Replacements in an antibody Fv against a DNA-cytosine methyltransferase

The target is a DNA-cytosine methyltransferase from Pseudomonadota, possibly just one domain of it: MNEAARTLRRNQTDAERRLWHLLRDRRLDGWKFRRQHPVGPYVLDLYCADANMVIEIDGGQHDDDEHRKHDEKRTDYLASQGLKVMRFWNNEVMENTTGVLETIREALGPSPQPSPRERGEGEGRCT

The starting binder is an antibody Fv: VH: EVQLLESGGGLVQPGGSLRLSCAASGFKIKDRAMAWVRQAPGKGLEWVSLLRPGKNKAYYADSVKGRFTISRDNSKNTLFLQMNRLRVEDTAVYFCVRAFGYKGMGFSLWGRGTLVTVSS VL: DIQMTQSPSTLSASVGDRVTMTCRASQTVSYYLAWYQQKPGKAPKLLIYQASFLHSGIPSRFSGSGSGTEFTLTISSLQPDDVATYYCQQNYGGPTFGLGTKVEIK

Computed backbone of the complex, before any changes:
Amino acid sequence: MNEAARTLRRNQTDAERRLWHLLRDRRLDGWKFRRQHPVGPYVLDLYCADANMVIEIDGGQHDDDEHRKHDEKRTDYLASQGLKVMRFWNNEVMENTTGVLETIREALGPSPQPSPRERGEGEGRCT
Amino acid sequence: EVQLLESGGGLVQPGGSLRLSCAASGFKIKDRAMAWVRQAPGKGLEWVSLLRPGKNKAYYADSVKGRFTISRDNSKNTLFLQMNRLRVEDTAVYFCVRAFGYKGMGFSLWGRGTLVTVSS
Amino acid sequence: DIQMTQSPSTLSASVGDRVTMTCRASQTVSYYLAWYQQKPGKAPKLLIYQASFLHSGIPSRFSGSGSGTEFTLTISSLQPDDVATYYCQQNYGGPTFGLGTKVEIK
């Protein structure tokens, strides 16, 4: 898995990179996203554990039957693992970044409570 | 206060035309996939048309293809449905809706609807 | 077109009852199924998406399950506010809706 994850990272698109830049470091309402996260036989583009959410960037503009069937098999597996899958076209991310983020925000729902460790809240208990 | 407000419904004769409007507030329609869904009196729901964000790619149900045109004016934050060559079976309440997500997730925001009656 | 068949067409139950209704697709729609609640004179409201995920703000007494061709919406403890017609909708192809299940209080 680690070898496959490293290889697939080299193939990530400009759209995935742009979206990661906007999601990393809890930039979207405090939600923690990870990139290139392995689950079973698949590696997920972007993943938020607290929301059970996967974000996938579809590189193709064509909606052919073979691509659709492959995406369906992947989505079915992820759904069986309790993960909701949001898919965006590559050009949607690049040309309508604000709309993609607002769509993700709607699906995330209310912001998570940040953990003290993850938020850097290390004042200690005696303050 | 995110909402959609339809207008432009009314009584029209078969073969006539109407243009429905849907004013959006609390978000920008250019950023979201928008659609029309209709409900004939005493019947279920029927998807009519969808407009993707960005390049304005439009999709239509077979029952309205060639007769209806979905469009938007981003400066007025308003979605439109131009309905031509209307038939009695087009009689319905027409709902303006915002899609939830871009693929496979349904319709999360609905307007109140506007009634279109096609009758002699 | 993918036809969606809902059953029962009408369902009567008492407050507090567990209520279950079904939706069947004429061919597989994978997990691409949504459930809506519609009250008379009002617009539908999204309850469930992707078969089992609760939309934001929907009470946890609502739940969905199923995949492929068979889907179920459950209300764990029926409340007076749940009197409505419930529609399923597939999103696998061009969207189509079921004809609805009307839920009433005895």

Numbering runs sequentially along each chain rather than by an antibody scheme. Binder residues are labelled heavy or light. All structures and effects on binding here come from computational prediction, and none has been measured.

The site spans helices, strands and loops. On the heavy side, target Glu106 forms salt bridges with heavy Arg32 and Arg98, hydrogen bonds to heavy Ser108 and lies against heavy Phe100. The light chain covers a helical face bearing target Glu72, Asp76 and Ala79, then follows target Gly82 to Val85 from a loop into a strand. Each mutant is built on, and compared with, the best design so far, which I call the baseline.

Consider light Phe53Leu/Ser56Ala, both in CDR-L2. The phenylalanine rests on target Gly82, Leu83 and Lys84, while the serine grazes target Gly109 and Pro110. Relative to the baseline, predicted affinity is lowered, and the starting design stays. The mutant cannot be placed reliably on the target, so there are no new contacts to read. Leucine may cover the loop less well than a flat ring, but the two replacements cannot be separated.

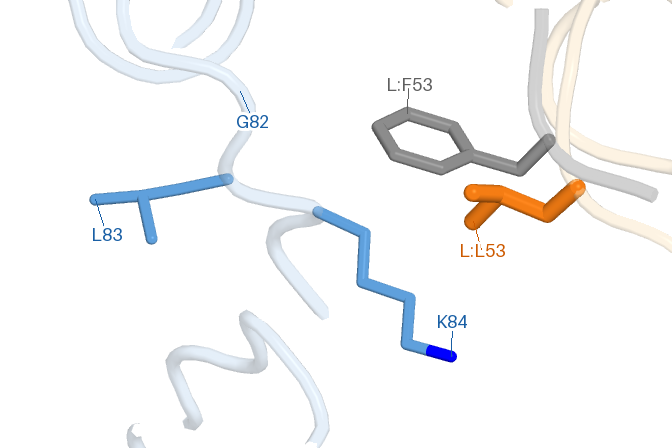
Light Phe53Leu beside target Gly82, Leu83 and Lys84, with the old side chain gray, the new one orange and target residues blue. Dashes in these pictures mark polar contacts in a single prediction; the description keeps to bonds found in a majority of the models.

Light Tyr31Arg replaces a CDR-L1 ring that lies against target Asp76 and Ala79. This mutant is predicted to be better able to bind the target, and it becomes the baseline. The arginine lies against the same residues. Elsewhere, heavy Arg32 gains a salt bridge to target Glu102, light Phe53 reaches target Ala79, and light Ser30 trades its hydrogen bond to target Asp76 for contact with Glu72. I infer that a positive charge suits this acidic helix, although the new arginine makes no salt bridge itself.

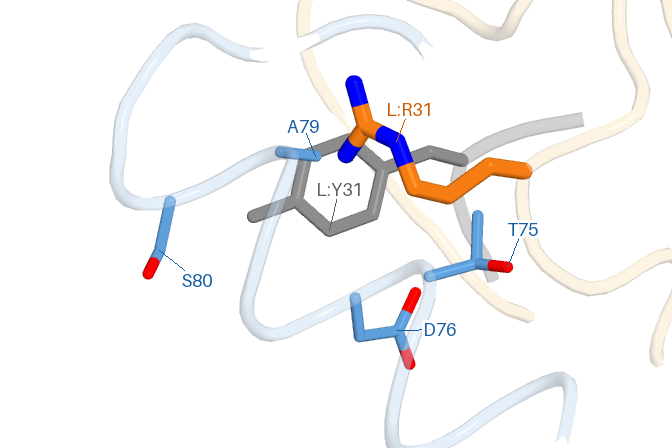
Light Tyr31Arg with target Thr75, Asp76, Ala79 and Ser80.

Heavy Phe100Arg/light Tyr92Asn alters both CDR3 loops. The phenylalanine sits on target Glu106 and Ala107, and the tyrosine lies against target Arg68 and Glu72, hydrogen bonding to the latter. The modelled grip loosens greatly, and the pair is dropped. Heavy Arg100 still meets target Glu106 but leaves Ala107, and light Asn92 only brushes target Arg68. The hydrogen bond from light Y49's phenol to target Lys84 also goes. Lost packing at either replaced position could contribute.

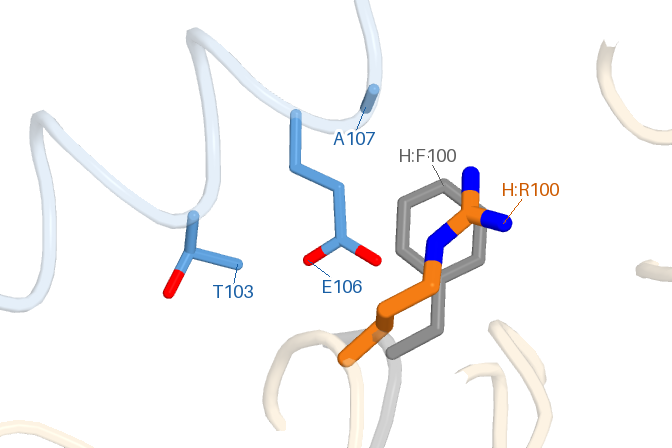
Heavy Phe100Arg with target Thr103, Glu106 and Ala107.

Next comes heavy Tyr102His/light Tyr92Phe. In this baseline the heavy tyrosine, in CDR-H3, only skims target Arg87, while the light one has its hydrogen bond to target Glu72. The mutant's computed hold is weaker, so neither replacement is kept. The histidine actually gains contacts, with hydrogen bonds to target Trp89 and the backbone of Arg87, but light Phe92 scarcely reaches target Glu72. Losing that hydroxyl may outweigh what the histidine adds, though the histidine could carry a cost of its own.

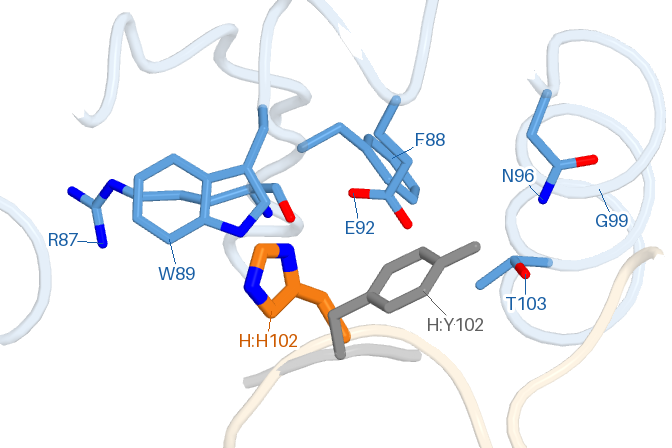
Heavy Tyr102His among target residues including Arg87, Phe88, Trp89 and Glu92.

Consider heavy Phe100Lys, which takes the ring off target Glu106 and Ala107 with no other replacement. Predicted affinity is sharply lowered, and the phenylalanine stays. The lysine makes only glancing contact with target Thr103 and Glu106, and in CDR-H1, heavy Asp31 and Arg32 lose their links to target Asn96 and Glu102 respectively. A positive charge looks attractive beside a glutamate, but this one already has arginine partners. The position seems to need a broad nonpolar surface.

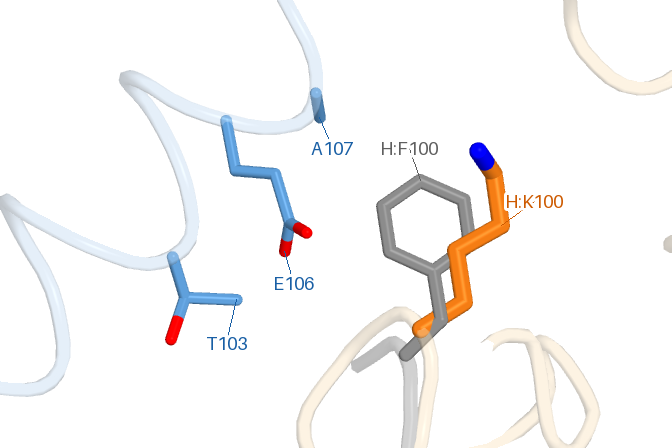
Heavy Phe100Lys with target Thr103, Glu106 and Ala107.

Heavy Asp31Ser changes a residue that hydrogen bonds through its backbone to target Asn96, touches Thr98 and sits near the like charge of Glu102. The mutant is expected to be about as able to bind as the baseline, which stands. Serine keeps the backbone bond and adds a hydrogen bond to target Glu102, but no longer rests on Thr98. Perhaps these effects cancel, or the repulsion is mild to begin with.

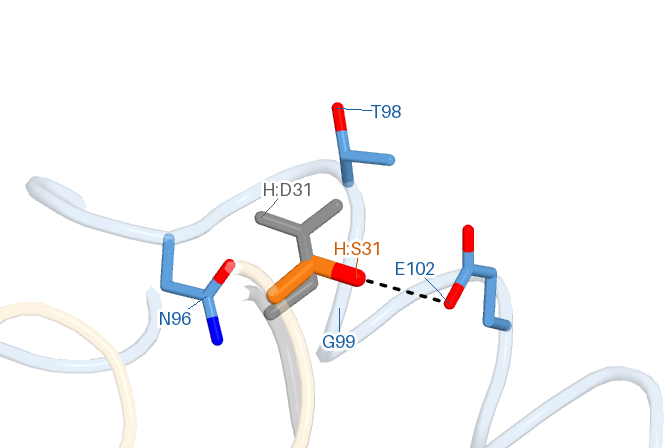
Heavy Asp31Ser with target Asn96, Thr98, Gly99 and Glu102.

Light Gln50Ile replaces a CDR-L2 glutamine that hydrogen bonds to the backbone of target Val85. The predicted grip loosens, so glutamine is retained. Isoleucine hardly touches that valine, and light Arg31, Phe53 and Tyr92 each lose some packing on the neighbouring target helix. The likely reason is that exposed strand backbone needs a polar partner, which a hydrocarbon side chain cannot supply.

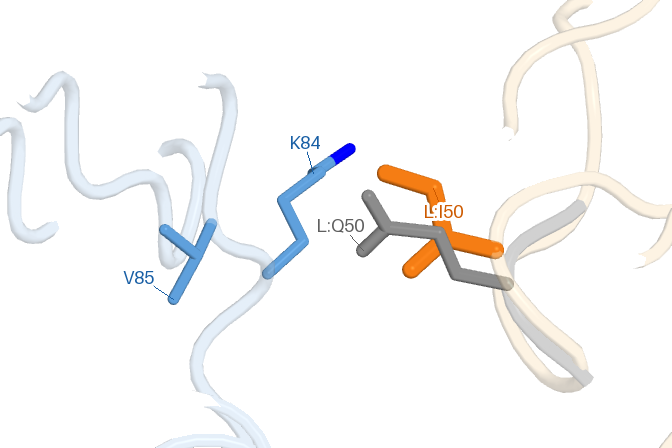
Light Gln50Ile with target Lys84 and Val85.

Light Tyr92Arg removes the ring that lies against target Arg68 and hydrogen bonds to Glu72. In this mutant the modelled hold is stronger, and it becomes the baseline. The arginine forms a salt bridge with target Glu72. Further off, heavy Arg52 pairs with target Glu92, and light Ser67 hydrogen bonds to target Asp76. The charge pairing apparently more than pays for bringing a positive group close to target Arg68.

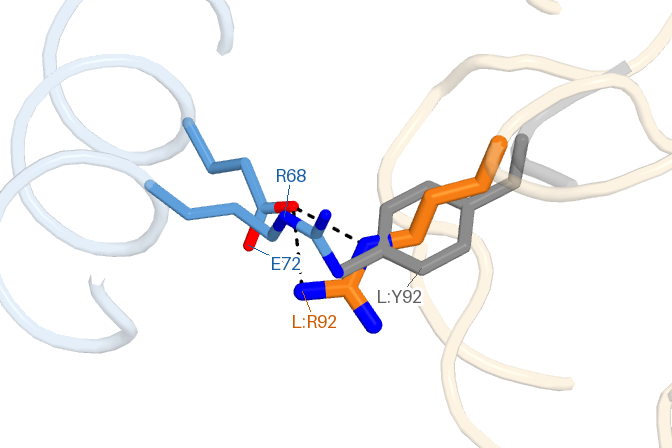
Light Tyr92Arg with target Arg68 and Glu72.

Consider heavy Lys103Arg in CDR-H3, where the lysine has no persistent contact in this baseline. Predicted affinity is neither appreciably raised nor lowered, and lysine stays. The arginine forms a salt bridge with target Asp58 and lies against Arg87 and Trp89, yet these contacts bring no clear benefit. Lysine reaches the same aspartate in the starting model, so either base may serve.

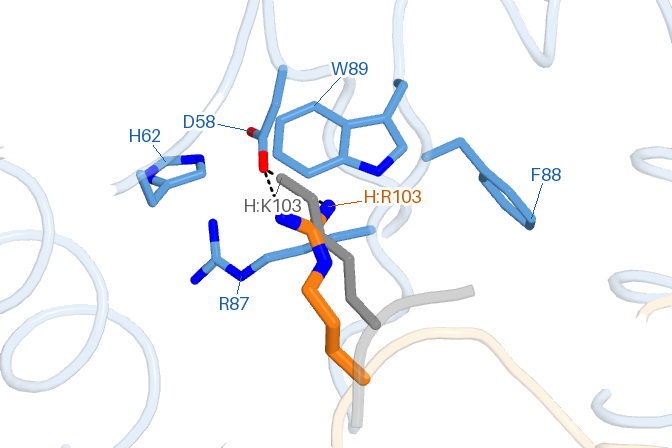
Heavy Lys103Arg with target Asp58, His62, Arg87, Phe88 and Trp89.

Light Arg31Asn shortens the side chain now lying along target Thr75, Asp76 and Ala79. The replacement is predicted to leave the binder less able to bind, and is discarded. Asparagine only grazes those same residues. Since arginine also outperforms the bulky tyrosine here, reach combined with positive charge is probably what helps.

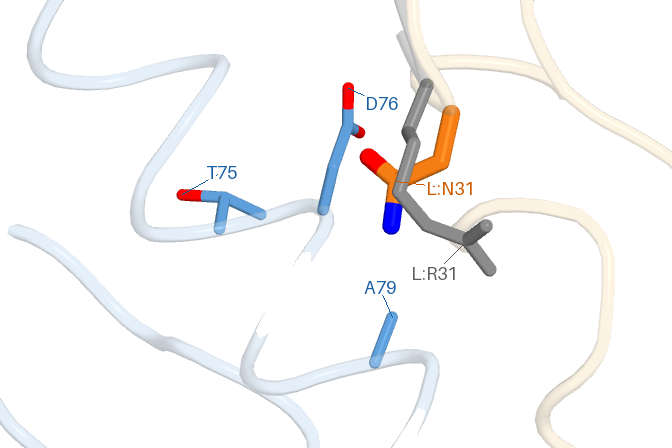
Light Arg31Asn with target Thr75, Asp76 and Ala79.

Heavy Lys55Tyr/light Arg92Tyr changes a CDR-H2 lysine that just brushes target Glu95 and reverts the arginine paired with target Glu72. The computed grip loosens, and the baseline stands. Heavy Tyr55 makes marginal contact with target Asn91, while light Tyr92 recovers its hydrogen bond and packing with target Glu72. The lost salt bridge is the likelier cause, given the earlier comparison of these light-chain residues alone.

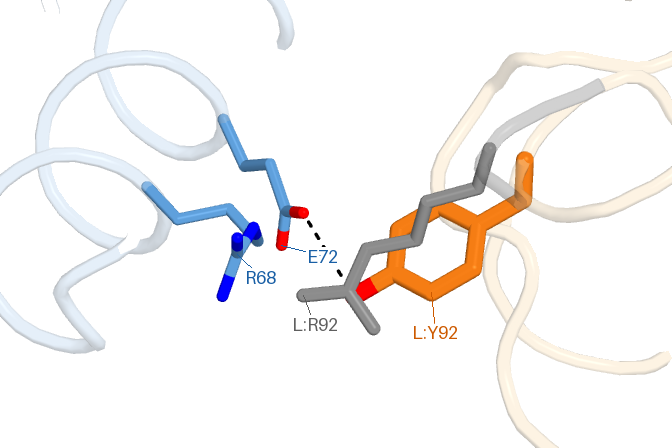
Light Arg92Tyr with target Arg68 and Glu72.

Heavy Lys55Asn/Phe100Asn replaces that same peripheral lysine along with the ring on target Glu106 and Ala107. The predicted hold is much weaker, and the pair is dropped. Neither asparagine keeps a lasting contact, and heavy Ser108 loses its hydrogen bond to target Glu106. I suspect mainly the missing ring, because replacing it alone with lysine is also very costly.

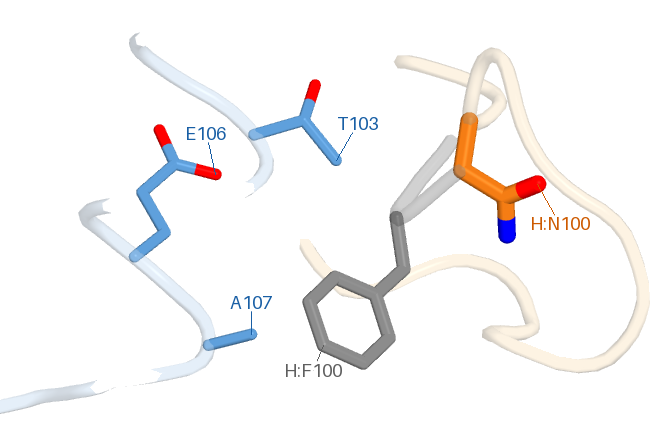
Heavy Phe100Asn with target Thr103, Glu106 and Ala107.

Consider heavy Asp31Tyr/light His55Tyr. The aspartate has its backbone bond to target Asn96 and its contact with Thr98, while the histidine, in CDR-L2, only just reaches target Glu106. Predicted affinity is raised, and both replacements enter the baseline. Heavy Tyr31 keeps the contacts the aspartate had, whereas light Tyr55 now lies against target Glu106 and hydrogen bonds to it. The longer reach of that phenol offers a plausible explanation, but neither replacement is tested alone, so the credit belongs to the pair.

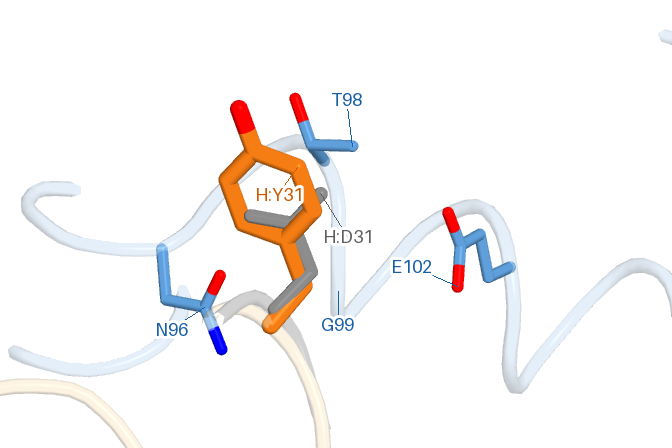
Heavy Asp31Tyr with target Asn96, Thr98, Gly99 and Glu102.

Light Val29Ile enlarges a CDR-L1 residue that has no stable contact with the target. The mutant is expected to be about as able to bind as before, and is not carried forward. Isoleucine does not engage the target either, so the loop presumably absorbs the extra carbon with little effect on the interface.

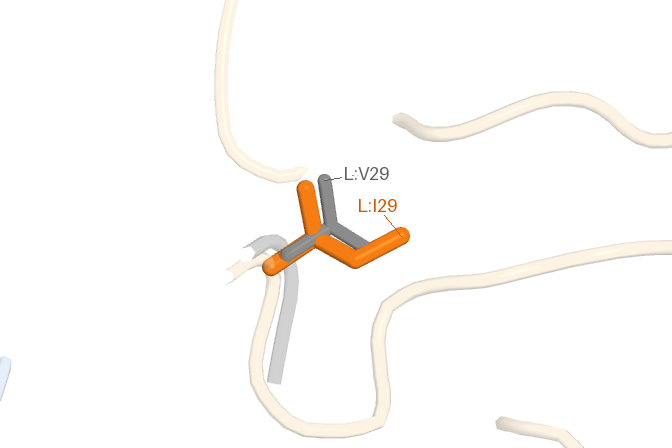
Light Val29Ile, with no target residue near enough to draw.

Heavy Ala33Pro falls in CDR-H1, where the alanine likewise makes no regular contact. The modelled grip neither tightens nor loosens to any real degree, and alanine stays. Proline also remains off the target, although heavy Lys103 now leans on target Arg87. The loop appears to tolerate a more constrained backbone without profiting from it.

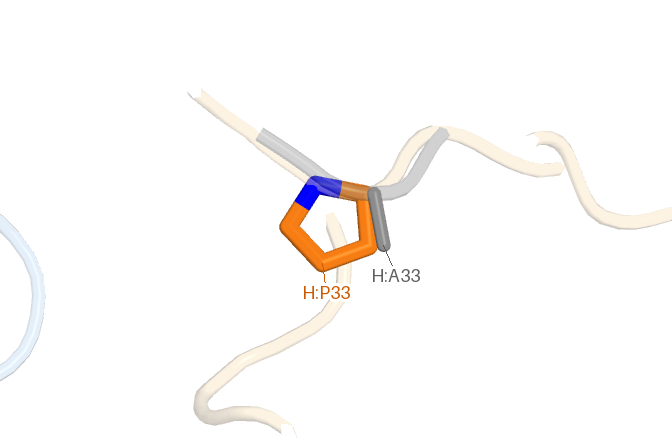
Heavy Ala33Pro, with no target residue within drawing range.

Heavy Lys55Gly removes a CDR-H2 side chain that has no consistent target partner in this baseline. The computed hold is essentially unchanged, and lysine is kept. Glycine makes no contact of its own, and heavy Lys103 again settles against target Arg87. This side chain seems dispensable, which supports looking to the partner replacements in the earlier pairs involving it.

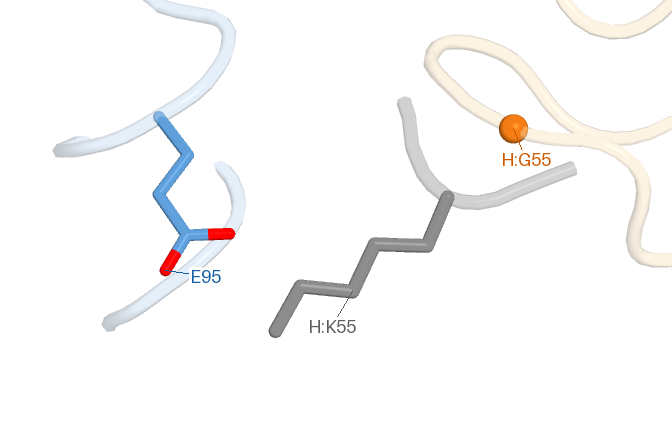
Heavy Lys55Gly with target Glu95.

The best design overall carries heavy Asp31Tyr and light Tyr31Arg/His55Tyr/Tyr92Arg. It is predicted to bind far better than the start, and its interface is modelled with confidence.

Its sequence is: VH: EVQLLESGGGLVQPGGSLRLSCAASGFKIKYRAMAWVRQAPGKGLEWVSLLRPGKNKAYYADSVKGRFTISRDNSKNTLFLQMNRLRVEDTAVYFCVRAFGYKGMGFSLWGRGTLVTVSS VL: DIQMTQSPSTLSASVGDRVTMTCRASQTVSRYLAWYQQKPGKAPKLLIYQASFLYSGIPSRFSGSGSGTEFTLTISSLQPDDVATYYCQQNRGGPTFGLGTKVEIK

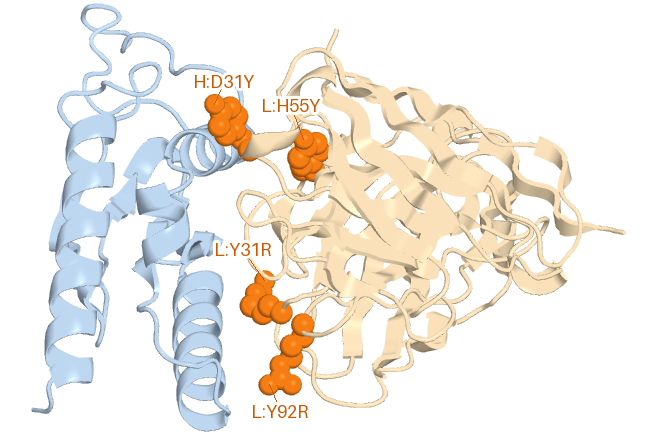
The whole final complex, with the target pale blue, the binder pale orange and the side chains that differ from the start as orange spheres.

For this target, the predictions favor long, positive side chains at light 31 and 92, facing the helix that carries target Glu72 and Asp76. Around target Glu102, Glu106 and Ala107, they favor keeping the ring of heavy Phe100, which in the model is accompanied by salt bridges from heavy Arg32 and Arg98 and a hydrogen bond from heavy Ser108, though those neighbours are never varied. Tyrosines at heavy 31 and light 55 are favored as a pair. Along the target's loop and strand, the preference is for a hydrogen-bonding side chain at light 50 to meet the backbone of target Val85 and, less certainly, a ring at light 53.

The predictions argue against charged or small polar residues at heavy 100, however acidic the surroundings, against a short neutral residue at light 31, and against a hydrocarbon at light 50. They show little to gain from the replacements tried at light 29, heavy 33 and heavy 55, which hardly meet the target. Even added contacts, as with serine at heavy 31 or arginine at heavy 103, need not improve predicted binding.